Target, a DsbA family oxidoreductase from Pseudonocardia: MTTSTPHRTDARLRIDLWSDVVCPWCYLGAARLRKAIDGSPRADSIDLVLHAYELDPTAPARARPNLEYLTAKFGVPAAQVEEMEAGMAARAAAEGLPYTAHRPHAATFDIHRLLAHAAQTGAAEPLMTVLQRELFSGGRDVFDHAVLADLAAEVGLDRGAAAEVLAGTAHTGDVRADIADAQRIGVRGVPFAVLAGRLGVSGASEVDGYAHAIERAWEIVDEG

Starting binder, an 89-residue miniprotein: MKEKKRLIKQIKRMLKKLEKYLENEDYDAFSQNDYFAFYEDFYPYIESNSVPIFEINLSKDNSSEVEKEQIAYMRDALRKLLAELEAEQ

Here is the predicted structure of the unmutated complex.
């Protein structure tokens, strides 16, 4: 009798991604990582798991114009903030992604609670994608709970259940656990990806960089 | 130009914090706001597809090792940027 050796087509690669909806590099990084995953020969065997991170845990709950927020946060001239935002807009445009400096900024804890709810049905990445697109295109105010519930419905979630999550405290523990895990593993900023539980990528890589990381991660998975 | 000189000054200030962390083991020298400032203020000027891939073990406490690698990456990236800017003077 021969023992069955795991076949490479049966193996799965897990990618754990810490990110925050307000982070411009998370926006670019998520798009680049998705392109790298989709370009992989084994794309269908890759699981992307989103984890909560708060880029600014002290951000106020009430949304403010992003340029006012950044100017106050960094204590720099508004022109410098505008220049930095123009640079990010140019990077996003080169990748076909909408990007405006004129967007809201607020605390993201409730958004992460809704993403944890979405994760239960595999809708976390679709929800994050539409949230980032709405935010960075200057569309609907993603910090408004009614807008959040609408966006949840657009990715297939029950709107009433999403509204109940937002009105209550559901998933508070899940979000806090993700943030605590980030501290334990040494995450100091986002995006931060861990591939196969063994390879870390800190910051937003280019598509080819993520593709290379995926190839190395498969070597780990395939060797057992 | 004034803006290039200001950027050089900001880079040197950030490098001092990164070096205190790494060389003096002053682990409070580099804060979350400094990490955010790195990606907002300097990362747009850094040309690299090769964000480092480093070893981690998700089931263990890696905070010291992973944090040191992140800080070392930032230091090296800023040293390279500084050298490029100063060569243009």
């Amino acid at each position: 009798m021969t023992t069955s050796t795991p076949h490479r087509t049966d193996a799965r690669l897990r990618i754990d991604l810490w990110s925050d909806v307000v982070c411009p590099w998370c926006y670019l990084g998520a798009a680049r990582l998705r392109k790298a995953i989709d370009g992989s020969p084994r794309a269908d065997s890759i699981d992307l798991v989103l984890h909560a991170y708060e880029l600014d845990p002290t951000a106020p709950a009430r949304a403010r114009p992003n340029l006012e927020y950044l100017t106050a946060k960094f204590g720099v001239p508004a022109a410098q903030v505008e220049e930095m935002e123009a640079g990010m807009a140019a990077r996003a445009a080169a990748e076909g992604l909408p990007y405006t400096a004129h967007r809201p900024h607020a605390a993201t804890f409730d958004i992460h609670r809704l993403l944890a709810h979405a994760a239960q049905t595999g809708a976390a990445e679709p929800l994050m994608t539409v949230l980032q697109r709405e935010l960075f295109s200057g569309g609907r105010d993603v910090f408004d709970h009614a807008v959040l519930a609408d966006l949840a419905a657009e990715v297939g979630l029950d709107r009433g259940a999403a509204a109940e999550v937002l009105a209550g405290t559901a998933h508070t523990g899940d979000v806090r656990a993700d943030i605590a895990d980030a501290q334990r593993i040494g995450v100091r900023g986002v995006p931060f990806a861990v591939l196969a539980g063994r390879l870390g990528v800190s910051g937003a890589s280019e598509v080819d960089g993520y593709a290379h990381a995926i190839e190395r991660a498969w070597e780990i998975v395939d060797e057992g | 130009m004034k803006e290039k000189k200001r950027l050089i000054k900001q880079i040197k200030r950030m490098l001092k914090k990164l070096e205190k962390y790494l060389e003096n083991e002053d682990y409070d020298a580099f804060s979350q706001n400094d990490y955010f400032a790195f990606y907002e203020d300097f990362y747009p000027y850094i040309e690299s597809n090769s964000v480092p891939i480093f070893e981690i073990n998700l089931s263990k406490d890696n905070s010291s090792e992973v944090e040191k690698e992140q800080i070392a990456y930032m230091r090296d990236a800023l040293r390279k940027l500084l050298a490029e800017l100063e060569a243009e003077q």

The site has two main parts. The binder's second helix lies across target W25, L55, F74 and M84, while its short strand, the following loop and its third helix meet the target from R184 to S202. All structures and binding effects here come from computation, not experiment. Each variant is compared with the baseline, the best design so far.

Problem: What does I53V do in the binder's strand?

Solution: It is predicted to be neutral. Isoleucine rests against target L199, H212 and A213. The shorter valine keeps L199 and A213 and trades H212 for V201, so it probably serves the same hydrophobic patch. The baseline keeps I53.

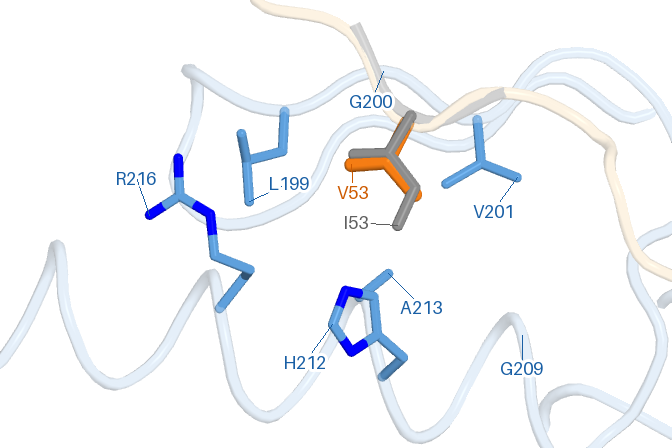
I53V with target L199, V201, H212 and A213; in close-ups the old side chain is gray, the new one orange and the target blue. Here and below, any dashes link polar atoms that lie close in one sampled model; the text goes by what most predictions agree on, which may be fewer bonds.

Problem: How does F36Y fare in the second helix?

Solution: Predicted affinity holds steady. Phenylalanine touches target L55 and F74. Tyrosine stays against L55 and hydrogen-bonds to its backbone but loses F74, perhaps an even trade. F36 stays.

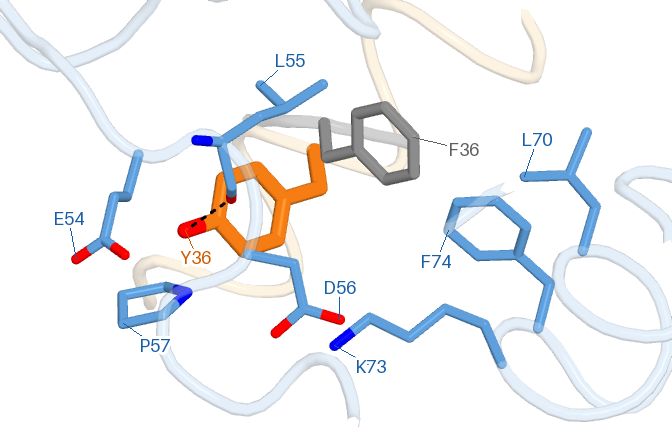
F36Y with target L55, K73 and F74.

Problem: What about S63Q, in the third helix?

Solution: There is no predicted change. Both residues hydrogen-bond to target R184 backbone to backbone, which needs no particular side chain. Glutamine's added contact with target G186 brings no evident benefit, and S63 remains.

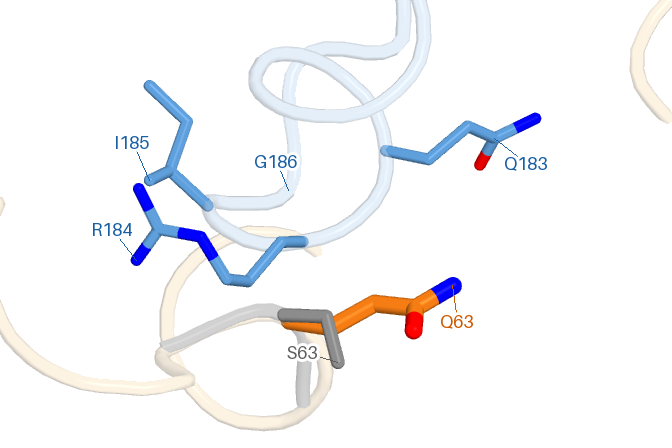
S63Q with target R184, I185 and G186.

Problem: What happens with S48Q, in the loop after the second helix?

Solution: Predicted affinity rises. Serine only grazes target E206. Glutamine lies against target W25 and E206, hydrogen-bonds to R32 and forms a backbone hydrogen bond with E206. Its length and polar tip seem to suit a spot where an aromatic ring sits among charged residues. S48Q joins the baseline.

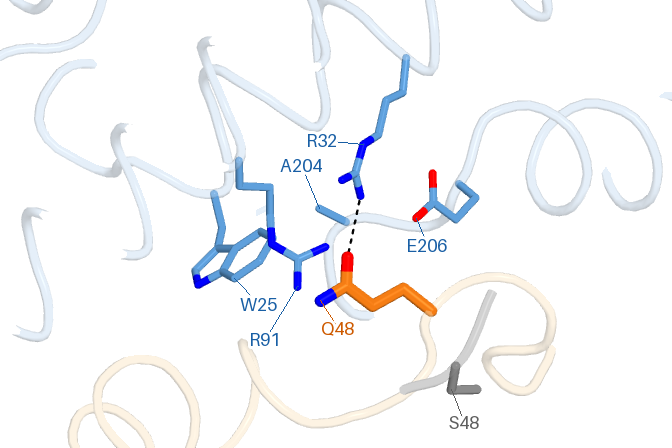
S48Q with target W25, R32 and E206.

Problem: How does Q48H compare at the same position?

Solution: The result is a predicted loss. Histidine still meets target W25 but gives up the bond to R32 and the contacts with E206. A rigid ring may be unable to reach these partners as flexible glutamine does. Q48 is kept.

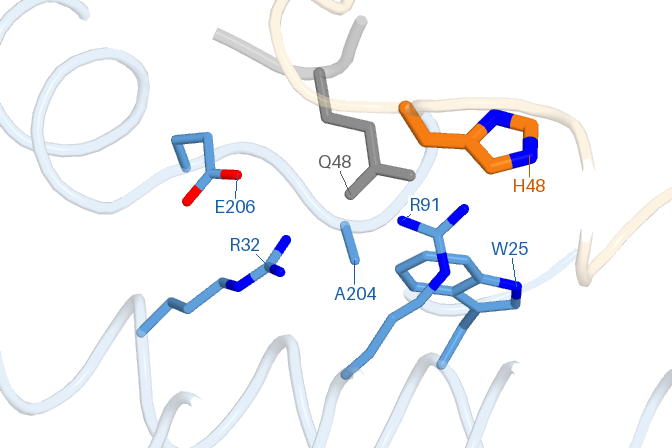
Q48H with target W25, R32 and E206.

Problem: What does V66Y do in the third helix?

Solution: It is predicted to be deleterious. Valine nestles against target G186 and F192, and a much larger ring might crowd that space. The variant's modelled placement is too uncertain to confirm this. V66 stays.

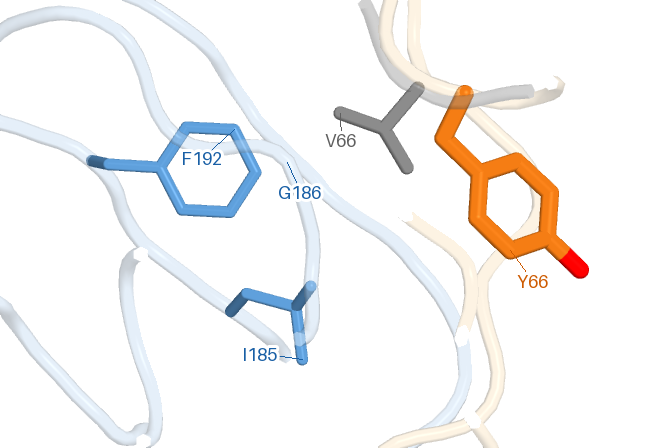
V66Y with target I185, G186 and F192.

Problem: What is the effect of D41L, in the second helix?

Solution: Predicted affinity rises sharply. Aspartate hardly reaches target M84, whereas leucine settles against target F74 and V76. Replacing a charge with a hydrocarbon beside this greasy patch is the likely reason.

Elsewhere, binder R6 and Q10 gain contacts with target P77 and Q80. Binder Q32 switches its hydrogen bonding from target R188 to the backbone of target E54, and binder Q48 loses its bond to target R32. D41L is carried forward.

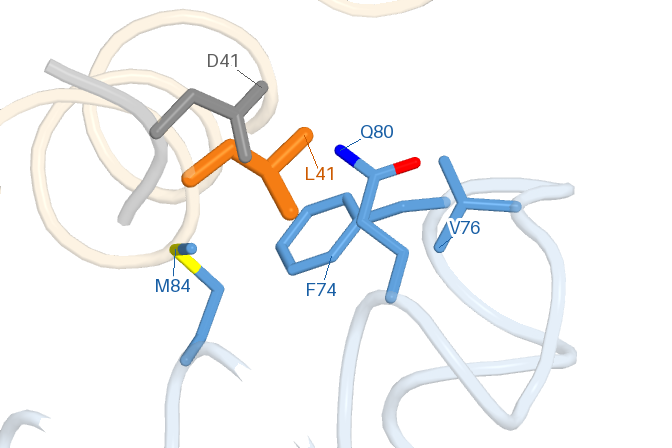
D41L with target F74, V76, Q80 and M84.

Problem: How does the strand respond to F54D?

Solution: The mutation is predicted to be neutral. Phenylalanine contacts target F192 and S202, with a backbone bond to G200, while aspartate instead forms a salt bridge with target R216.

The strand appears to slip by one residue. Binder I53 takes over target F192 and G200, and binder V51 replaces P52 as the backbone partner of target S202. This may compensate for the missing ring. The baseline retains F54.

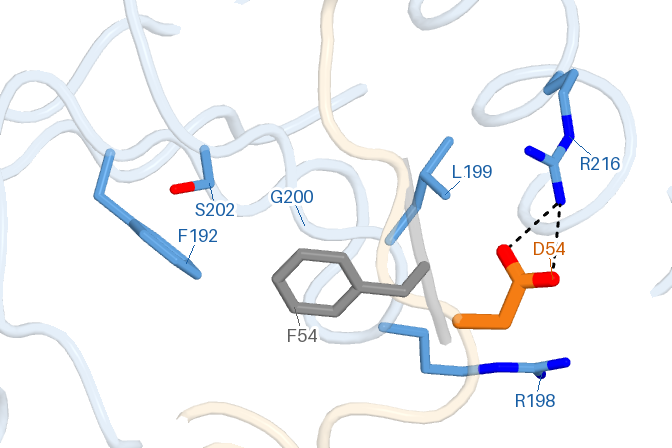
F54D with target F192, G200, S202 and R216.

Problem: What comes of the loop mutation I46V?

Solution: Predicted affinity is unchanged. Either residue merely brushes target R91, so removing a methyl group probably costs the interface little. I46 remains.

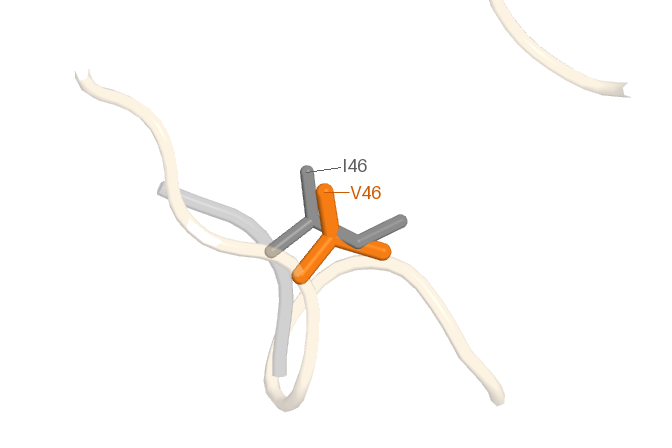
I46V, with no target residue close enough to draw.

Problem: How does F36Y fare now that the baseline has Q48 and L41?

Solution: Again it is predicted to be neutral. Both rings now touch target L55, D56, Y69, K73 and F74, and the hydroxyl adds no hydrogen bond. The shared aromatic ring seems to do the work, and F36 stays.

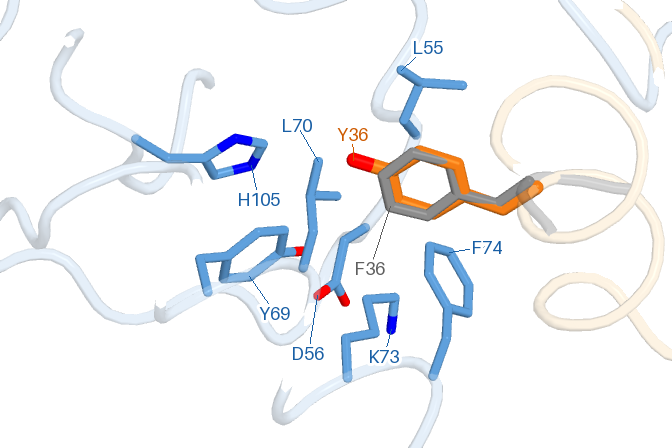
F36Y with target L55, D56, Y69, K73 and F74.

Problem: What does Q32K do, early in the second helix?

Solution: There is neither a predicted gain nor a loss. Like glutamine, lysine hydrogen-bonds to target Y53 and the backbone of target E54, and lies against P57. A long hydrogen-bond donor appears sufficient, charged or not. Q32 is retained.

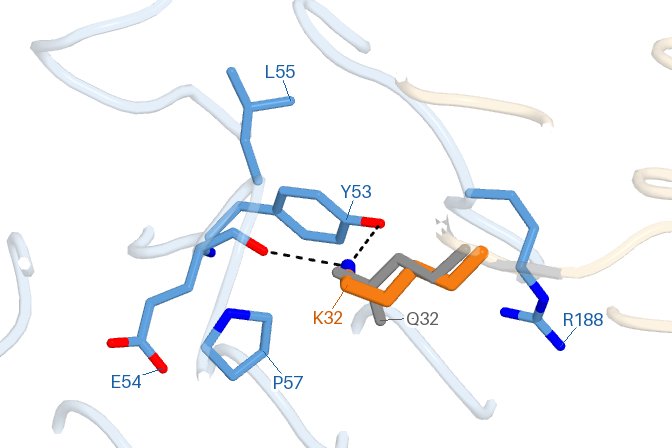
Q32K with target Y53, E54 and P57.

Problem: What happens with E67Y, in the third helix?

Solution: It is predicted to be beneficial. Glutamate touches target G186 and R188 and forms a salt bridge with the arginine. Tyrosine keeps both neighbors and hydrogen-bonds to R188 instead.

Binder D28 now supplies a salt bridge to that arginine, and the backbones of binder D28 and F30 bond to it too, though binder L41 loses target V76. The gain may come from enclosing the arginine more fully while still pairing its charge. E67Y enters the baseline.

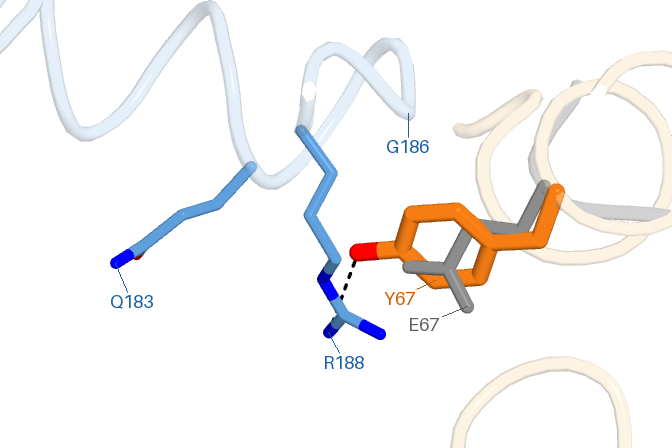
E67Y with target Q183, G186 and R188.

Problem: What does I53V do on this baseline?

Solution: Predicted affinity again stays level. Isoleucine now only skims target residues such as V201, H212 and A213, while valine sits against L199 and V201. The closer contact brings no evident advantage, so I53 stays.

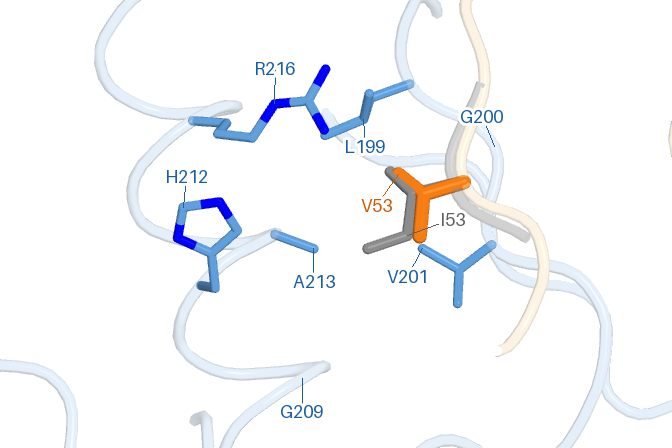
I53V with target L199, V201, H212 and A213.

Problem: How does S31T fare, just before the second helix?

Solution: Predicted affinity falls. Serine and threonine both make only glancing contact with target R188, but binder D28 loses its salt bridge and backbone bond to that arginine. Threonine's branch may disturb the loop that positions D28. S31 is kept.

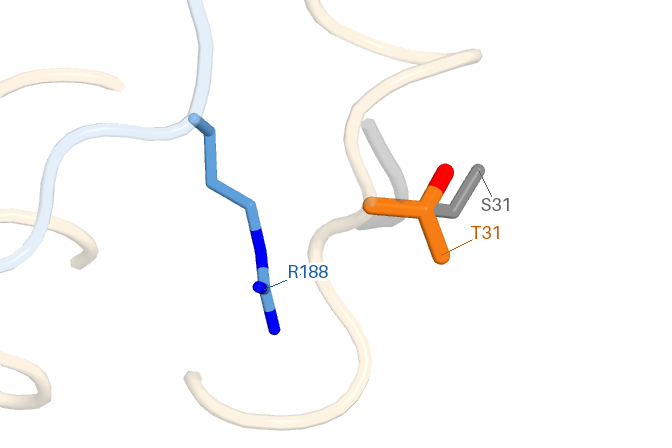
S31T with target R188.

Problem: What is the effect of S50V, in the loop before the strand?

Solution: It gives a predicted loss. Neither residue makes lasting contact with the target, so direct interactions do not explain it. Contacts vanish elsewhere, including binder Q48 with target A204, which could reflect a change in loop shape. S50 remains.

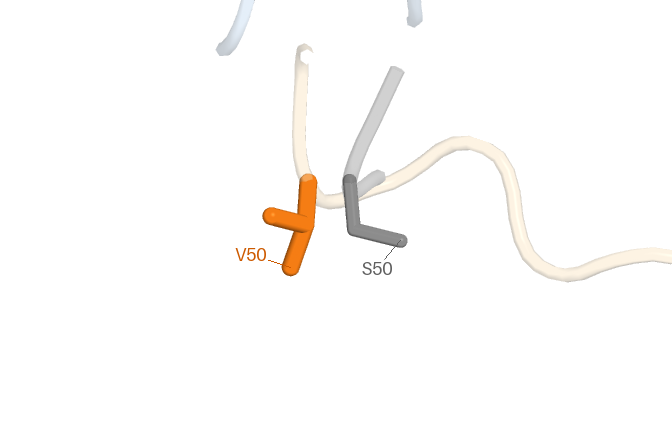
S50V, with no target residue close enough to draw.

Problem: And V51A, one residue along?

Solution: This is predicted to be neutral. Alanine touches target S205 just as valine does, suggesting that a methyl group is enough here. The baseline keeps V51.

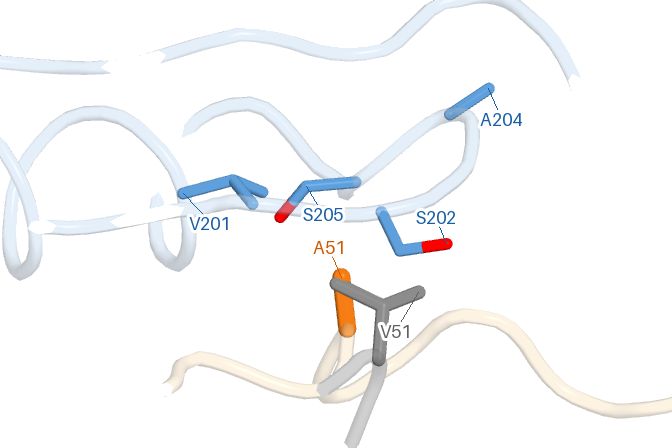
V51A with target S202, A204 and S205.

The best design overall is D41L+S48Q+E67Y, with a large predicted gain over the start and a confidently modelled interface.

Final binder: MKEKKRLIKQIKRMLKKLEKYLENEDYDAFSQNDYFAFYELFYPYIEQNSVPIFEINLSKDNSSEVYKEQIAYMRDALRKLLAELEAEQ

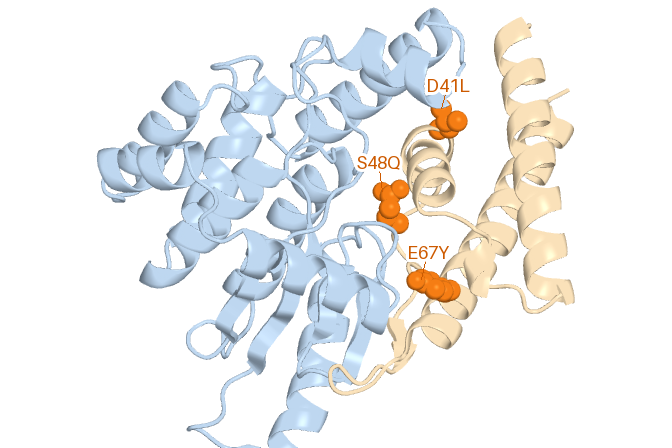
The final complex, with the target pale blue, the binder pale orange and the side chains that differ from the start as orange spheres.

For this target, the predictions favor a hydrophobic side chain at binder position 41, where leucine meets target F74 and M84 in the final model. They favor glutamine at 48, reaching target W25 and E206 and now bonding to R91. At 67 they favor tyrosine against target R188, with binder D28 pairing the charge.

The rest of the modelled interface rests on an aromatic ring at binder position 36, a long hydrogen-bond donor at 32 and a compact hydrophobic residue at 66. Binder P52, F54, I56 and L58 add backbone bonds along target G197 to S202. The hydrophobic I56 and L58 and the aromatic Y35, Y39 and Y43 also make contact, though none of these five was varied. Positions 46, 51, 53 and 63 tolerate the substitutions tried, and 54 accepts aspartate with an apparent shift of the strand.

The predictions argue against aspartate at 41, histidine at 48 and, with less structural certainty, tyrosine at 66. They also favor keeping the loop serines at 31 and 50, where branched replacements lower predicted affinity despite making little or no contact with the target.